# Mutations in a minibinder against a DUF4936 domain-containing protein

The target is a DUF4936 domain-containing protein from Burkholderiales.

Target sequence: MPSLAGPRALFIYYRVSQARRADAFVAITALQQGLMRRLPGVQARLWCRSDEQASDAVEQTWMEVYEHPEGVDALCEQVLREQVQALPAGLIGPRHTEAFEPLGDVPPPFLTPEA

Starting binder sequence: SPEERRRLLRRLRRLIQQIKQLKEIAKALGEFVKNSKDEEEKKAFTKLFKMTGEDIEDVVEDYKEVARRLAAQ

Modelled complex:
Amino acid sequence: MPSLAGPRALFIYYRVSQARRADAFVAITALQQGLMRRLPGVQARLWCRSDEQASDAVEQTWMEVYEHPEGVDALCEQVLREQVQALPAGLIGPRHTEAFEPLGDVPPPFLTPEA
Amino acid sequence: SPEERRRLLRRLRRLIQQIKQLKEIAKALGEFVKNSKDEEEKKAFTKLFKMTGEDIEDVVEDYKEVARRLAAQ
């Protein structure tokens, strides 16, 4: 039965030092590829806070985004927790996880009434 | 069907690109294992390297299956 509760999405952010950016990018993307294969339908994205990407900041804030058409469930969260244990200690800062549900589509603009 | 063939061709192209990306990841992880001075970090990168290799094998098997279906069209 398809869920109409809106696809729950998971947002995970942390700090990554300049010295570890290349290592972290490879490690995180490796885990994301593995996750998407283990859990068909999961889509993974990786973002950097835009004002930090253009500067030579000592640290950057990265955001992992996980989505699924039926919502990200507890199994996905469990796999993510297990995968993080495979990361070298100190490669990334503490992970902050937040789950969001959509509130609905943005309403279309008001149509001009006909007389 | 021509539409099924087009779907399989798109699938095949995505699998080829995924294999390419995973091989680049594995290459980078191999270098991190080789260059790491910290034993615990080396262990972690080694594990990621092995996991990525397993993913490559899985994608290659998917690739072979799609190629087989296309040949049978």

Nothing here is measured in a laboratory: all structures and outcomes are computed predictions.

## 1. p.Met51Val

Met51, on binder helix 2, only grazes target Leu31. Replacing it with valine gives a large loss of predicted affinity, so the starting design remains the incumbent. Val51 has no stable target contact, and binder Leu48 loses its packing against Leu31. The long methionine may support its neighbour more than it touches the target.

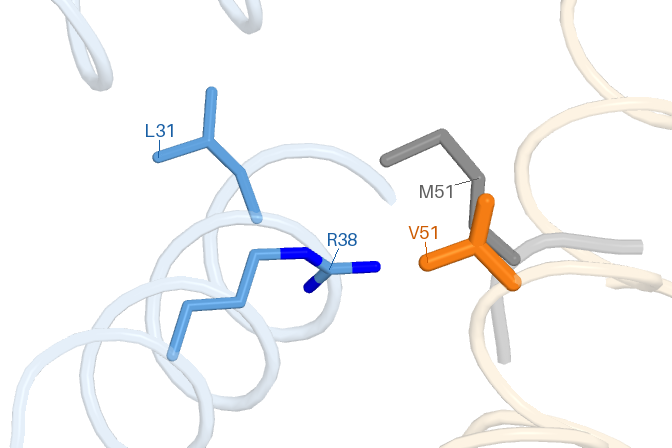
The p.Met51Val site with target Leu31 and Arg38, showing the old side chain in gray, the new one in orange and target residues in blue. Only one of the repeated predictions is pictured each time, with dashes for its possible hydrogen bonds; the text counts only contacts that most of the models share.

## 2. p.Asp58Ser

Binder Asp58, on helix 2, has marginal contact with target Arg37. Should it become serine, recognition of the target is predicted to improve, and this variant becomes the incumbent. Ser58 hydrogen-bonds to Arg37 through both backbone and side chain. A well-placed hydroxyl appears more useful than a poorly engaged negative charge.

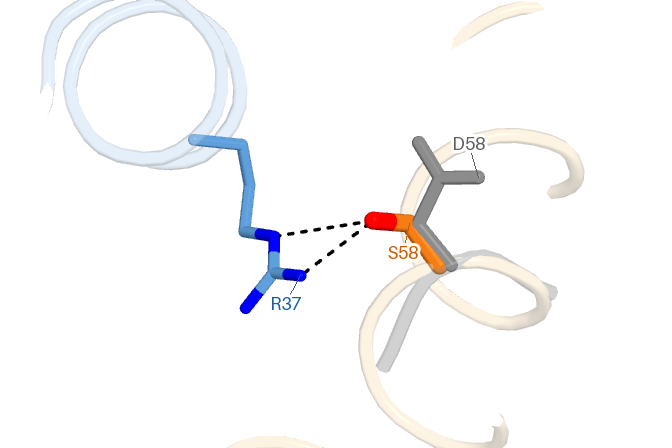
The p.Asp58Ser site with target Arg37.

## 3. p.Ala44Met

Ala44, on binder helix 2, rests against target Pro88. Put simply, methionine here is predicted to make the binder hold much less tightly, and it is discarded. Met44 reaches target Ala86 and Leu87 as well as Pro88. The wider contact may reflect crowding where a methyl group allows a close approach.

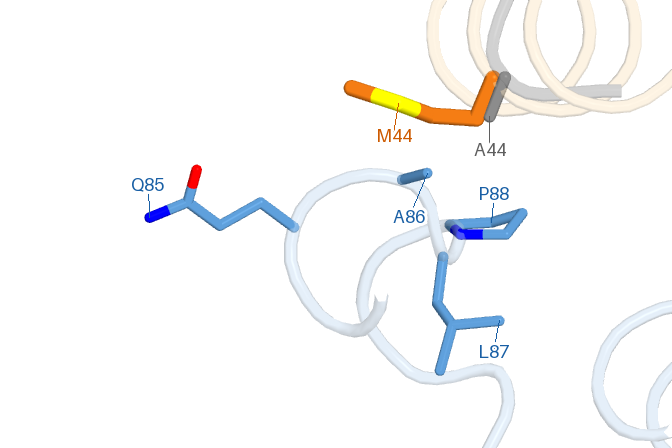
The p.Ala44Met site with target Gln85, Ala86, Leu87 and Pro88.

## 4. p.Ala28Phe

Ala28, on binder helix 1, contacts target Val26. The phenylalanine variant shows a loss of predicted affinity, and the incumbent stands. Phe28 still touches only Val26, while binder Glu41 is no longer near the like charge of target Asp23. These contacts do not explain the loss.

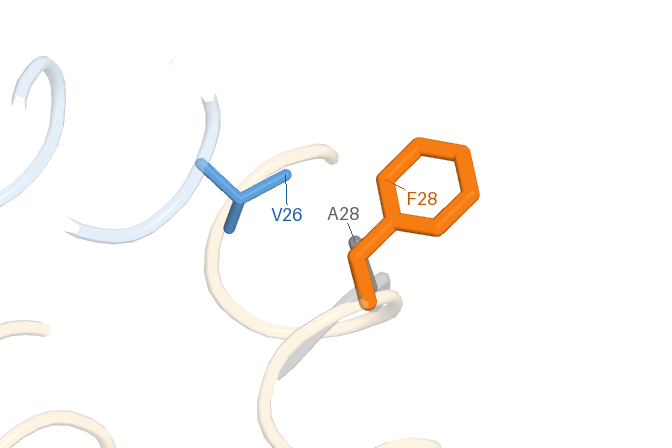
The p.Ala28Phe site with target Val26.

## 5. p.Thr52Leu

Thr52, on binder helix 2, lightly brushes target Ala30. Should leucine replace it, recognition is expected to deteriorate sharply, so threonine stays. The variant cannot be placed reliably on the target. One possibility is that leucine is too large for the available space.

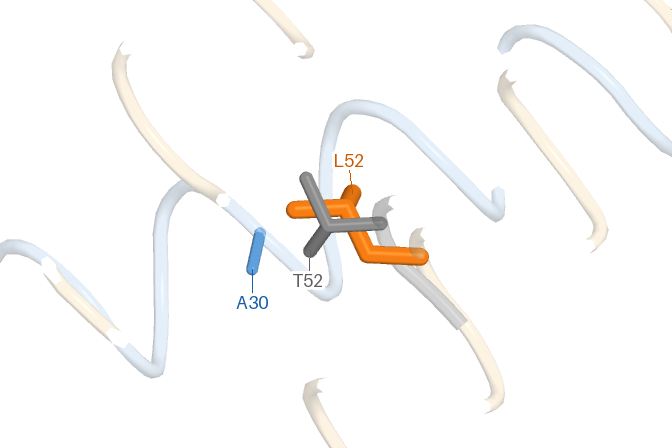
The p.Thr52Leu site with target Ala30.

## 6. p.Leu22Arg

Leu22, on binder helix 1, lies against target Gln33. In plain terms, arginine here loosens predicted binding and is not retained. Arg22 hydrogen-bonds to the backbone of Gln33, contacts that residue and target Arg37, and forms a salt bridge with target Glu114. Placing a positive charge beside Arg37 may cost more than these interactions return.

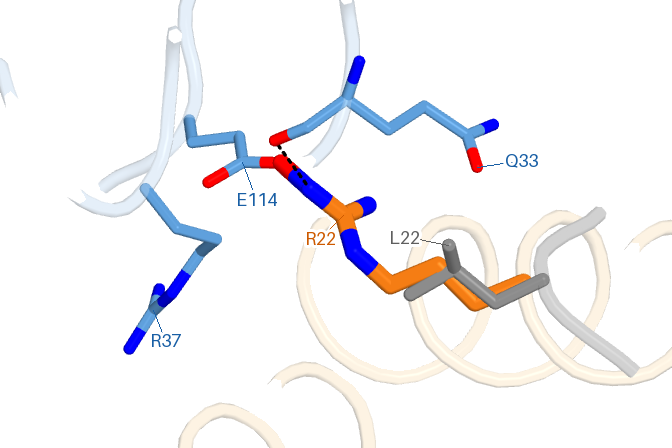
The p.Leu22Arg site with target Gln33, Arg37 and Glu114.

## 7. p.Leu29Asn

Leu29, on binder helix 1, makes a hydrophobic contact with target Val26. The asparagine variant brings a large drop in predicted affinity and is set aside. No dependable bound arrangement emerges. A shorter, polar amide is probably a poor partner for the nonpolar valine.

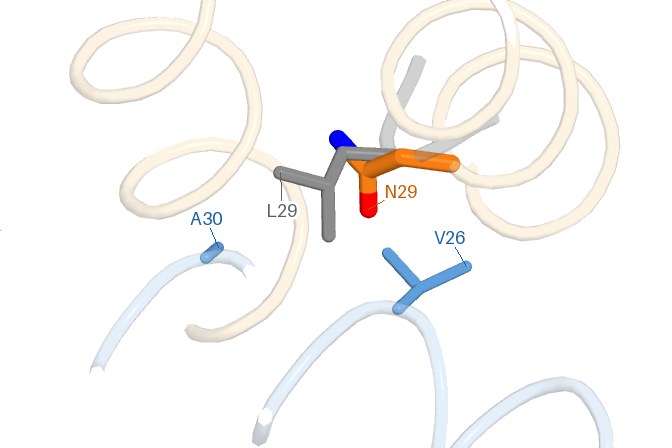
The p.Leu29Asn site with target Val26 and Ala30.

## 8. p.Phe32Ile

Phe32, on binder helix 1, touches target Asp23 and Val26. Should isoleucine take its place, predicted recognition improves, and the mutation joins p.Asp58Ser in the incumbent. Ile32 keeps the same partners. Binder Phe45 shifts from Asp23 to target Leu91, and binder Lys47 loses contact with target Ala86. The smaller side chain may let Phe45 settle against a more hydrophobic surface.

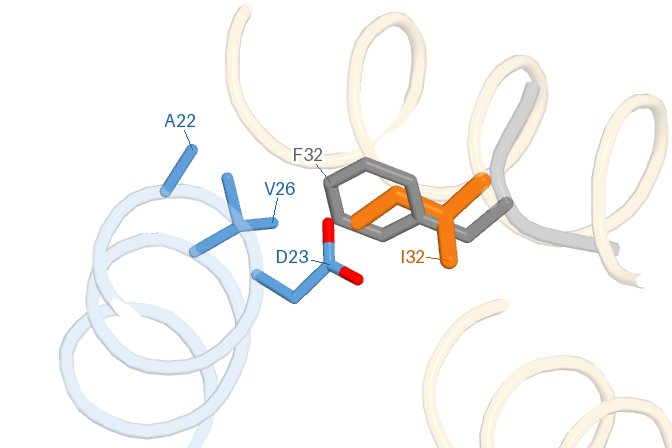
The p.Phe32Ile site with target Ala22, Asp23 and Val26.

## 9. p.Arg5Lys

Arg5, early in binder helix 1, has no persistent contact with the target. Put simply, the lysine variant is predicted to bind about as tightly as the incumbent, which stays. Lys5 also finds no lasting partner, consistent with a charge-preserving exchange away from the interface.

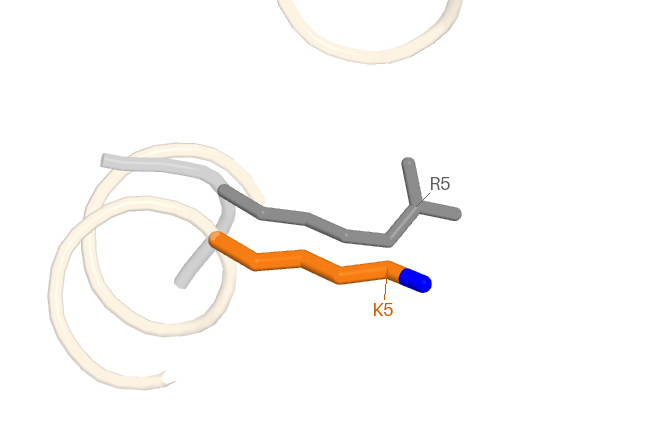
The p.Arg5Lys site, with no target residue near enough to be drawn.

## 10. p.Val59Ala

Val59, on binder helix 2, sits against target Arg37. The alanine variant yields a gain in predicted affinity and becomes the incumbent. Ala59 keeps the contact, while binder Gln18 and Asp55 now also pack against Arg37, with Gln18 adding a hydrogen bond. Trimming the side chain probably lets the arginine nest among these polar groups.

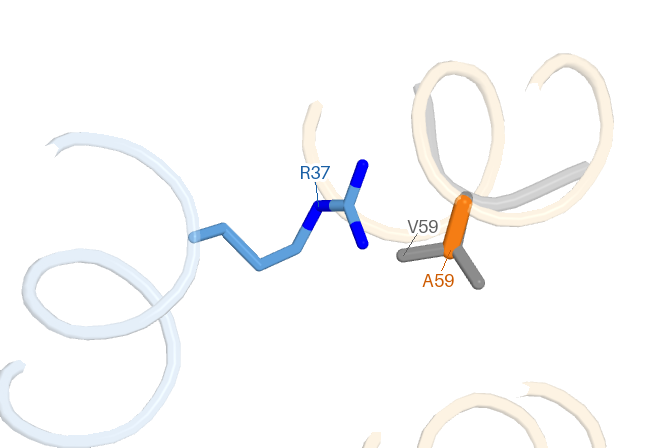
The p.Val59Ala site with target Arg37.

## 11. p.Glu41Tyr

Glu41, on binder helix 2, forms a salt bridge with target Arg20 and touches target Pro88, but lies near the negative charge of target Asp23. Should it become tyrosine, recognition is predicted to continue essentially unaltered, so glutamate stays.

Tyr41 hydrogen-bonds to Arg20 and Asp23 and packs against both, along with Pro88 and target Leu91. Binder Phe45 gains contact with target Ala27. These additions may only offset the lost salt bridge.

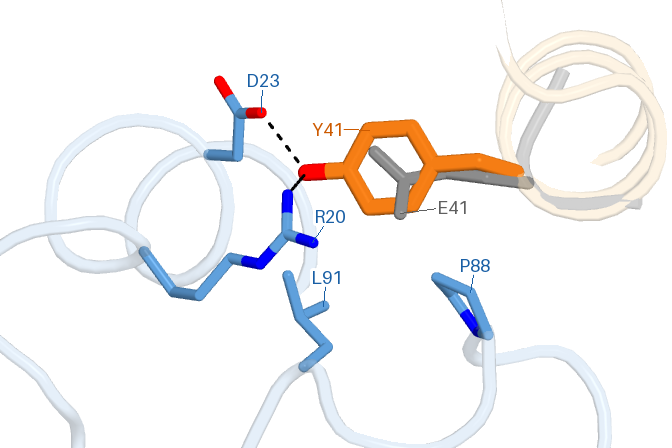
The p.Glu41Tyr site with target Arg20, Asp23, Pro88 and Leu91.

## 12. p.Ala28His

Binder Ala28 still meets target Val26 in the incumbent. In short, histidine here leaves the predicted grip much as before and is not adopted. His28 keeps that contact, while binder Ala59 loses its contact with target Arg37. This smaller, more polar ring may be easier to accommodate than phenylalanine.

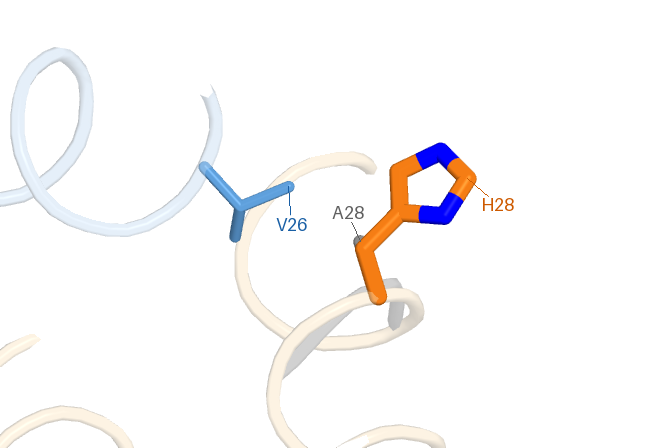
The p.Ala28His site with target Val26.

## 13. p.Leu48Val

Leu48, on binder helix 2, covers target Ala27 and Leu31. The valine variant reaches approximate parity in predicted affinity, leaving the incumbent in place. Val48 instead touches target Ala86, as does binder Lys47, and binder Asp55 no longer rests against target Arg37. The new packing may compensate for what is lost.

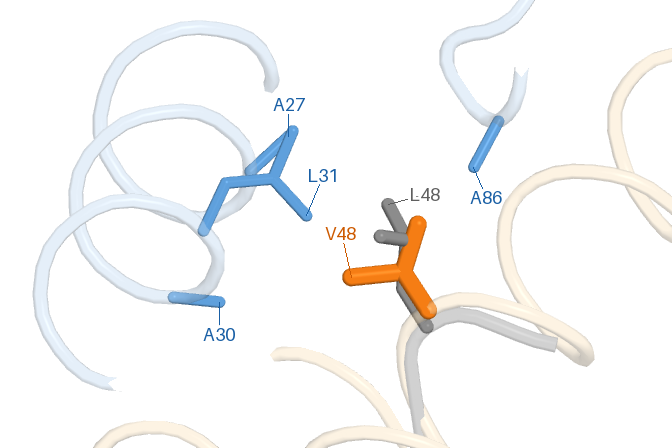
The p.Leu48Val site with target Ala27, Ala30, Leu31 and Ala86.

## 14. p.Asp62Glu

Asp62, on binder helix 2, forms a salt bridge with target Arg37. Should it be lengthened to glutamate, predicted recognition stays about level, and aspartate is retained. Glu62 preserves the bridge, binder Gln18 gains a hydrogen bond to target Gln33, and binder Asp55 loses its packing against Arg37. Either acid appears able to reach the arginine.

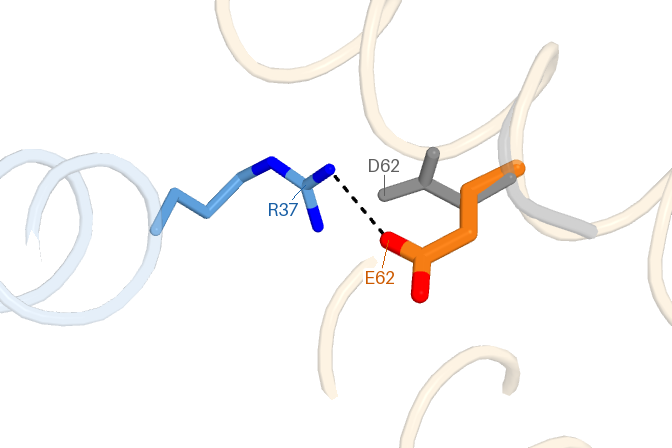
The p.Asp62Glu site with target Arg37.

## 15. p.Ala59Leu

Binder Ala59 contacts target Arg37 in the incumbent. Put simply, leucine here is expected to make binding far weaker, so alanine stays. Leu59 still touches Arg37, which gains a salt bridge with binder Asp55 and packing with binder Ser58. However, the arginine loses its interactions with binder Gln18 and its bridge to binder Asp62. The added bulk seems to push it into a less favorable arrangement.

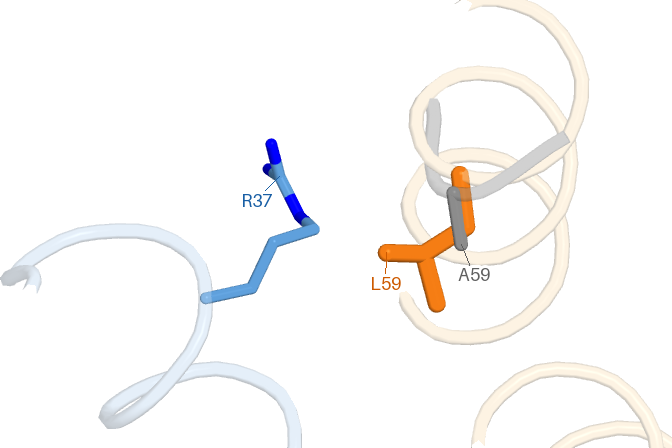
The p.Ala59Leu site with target Arg37.

## 16. p.Glu41Trp

Binder Glu41 pairs with target Arg20, touches target Pro88 and sits near target Asp23. The tryptophan variant shows roughly equal predicted affinity and is not carried forward. Trp41 packs against target Arg20, Pro88, Gly90 and Leu91 and hydrogen-bonds to Asp23. Binder Phe45 gains contact with target Ala27, while binder Asp55 loses its packing against target Arg37. As with tyrosine, broader contact may balance the missing salt bridge.

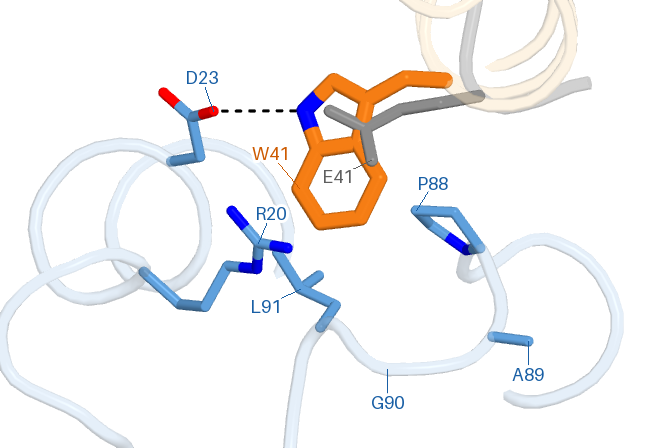
The p.Glu41Trp site with target Arg20, Asp23, Pro88, Ala89, Gly90 and Leu91.

## 17. p.Asp62Tyr

Binder Asp62 retains its salt bridge with target Arg37 in the incumbent. Should tyrosine replace it, recognition is predicted to deteriorate severely, and the incumbent is kept. Tyr62 makes no sustained target contact, and binder Gln18 and Ala59 stop packing against Arg37. Since glutamate is tolerated here, the negative charge probably holds the arginine in position.

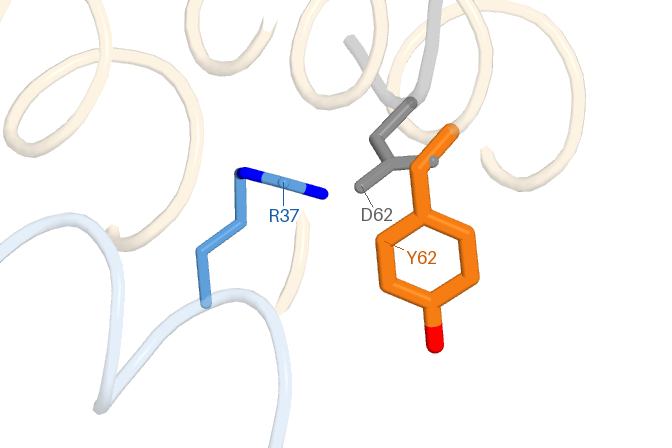
The p.Asp62Tyr site with target Arg37.

## Final design and target preferences

The best design combines p.Phe32Ile, p.Asp58Ser and p.Val59Ala. It is predicted to bind far better than the starting design, and its interface is modelled with confidence.

Final binder sequence: SPEERRRLLRRLRRLIQQIKQLKEIAKALGEIVKNSKDEEEKKAFTKLFKMTGEDIESAVEDYKEVARRLAAQ

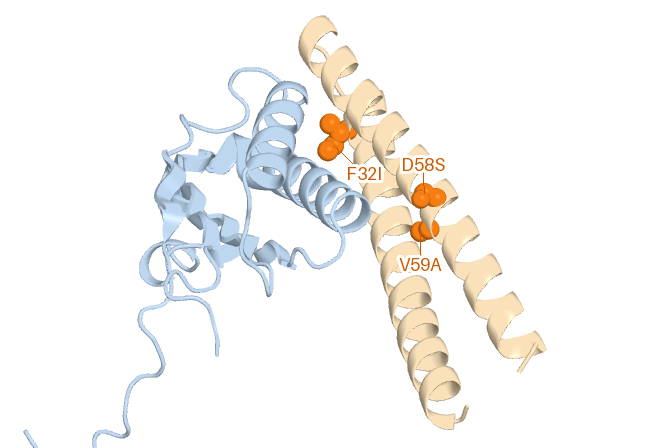
The final complex, with the target in pale blue, the binder in pale orange and side chains that differ from the start as orange spheres.

The predictions favor a binder that surrounds target Arg37 without crowding it. This means serine for hydrogen bonding at 58, a small alanine at 59 and an acid at 62, with further contacts from binder Gln18 and Asp55.

Along the target helix from Asp23 to Gln33, they favor aliphatic packing from binder Leu22, Leu29 and Ile32, accompanied by the untested Ile25. On binder helix 2, a small Ala44 and the aromatic Phe45 meet the target loop around Pro88, and Met51 and Thr52 appear worth keeping despite little direct contact. The binder tolerates histidine at 28, tyrosine or tryptophan at 41 and valine at 48, without predicted benefit.

The binder changes to avoid are added bulk at 44, 52 or 59, phenylalanine at 28, valine at 51, polar or charged replacements for the leucines at 22 and 29, and loss of the acid at 62. Extra contacts alone do not ensure higher predicted affinity: every retained mutation makes a side chain smaller.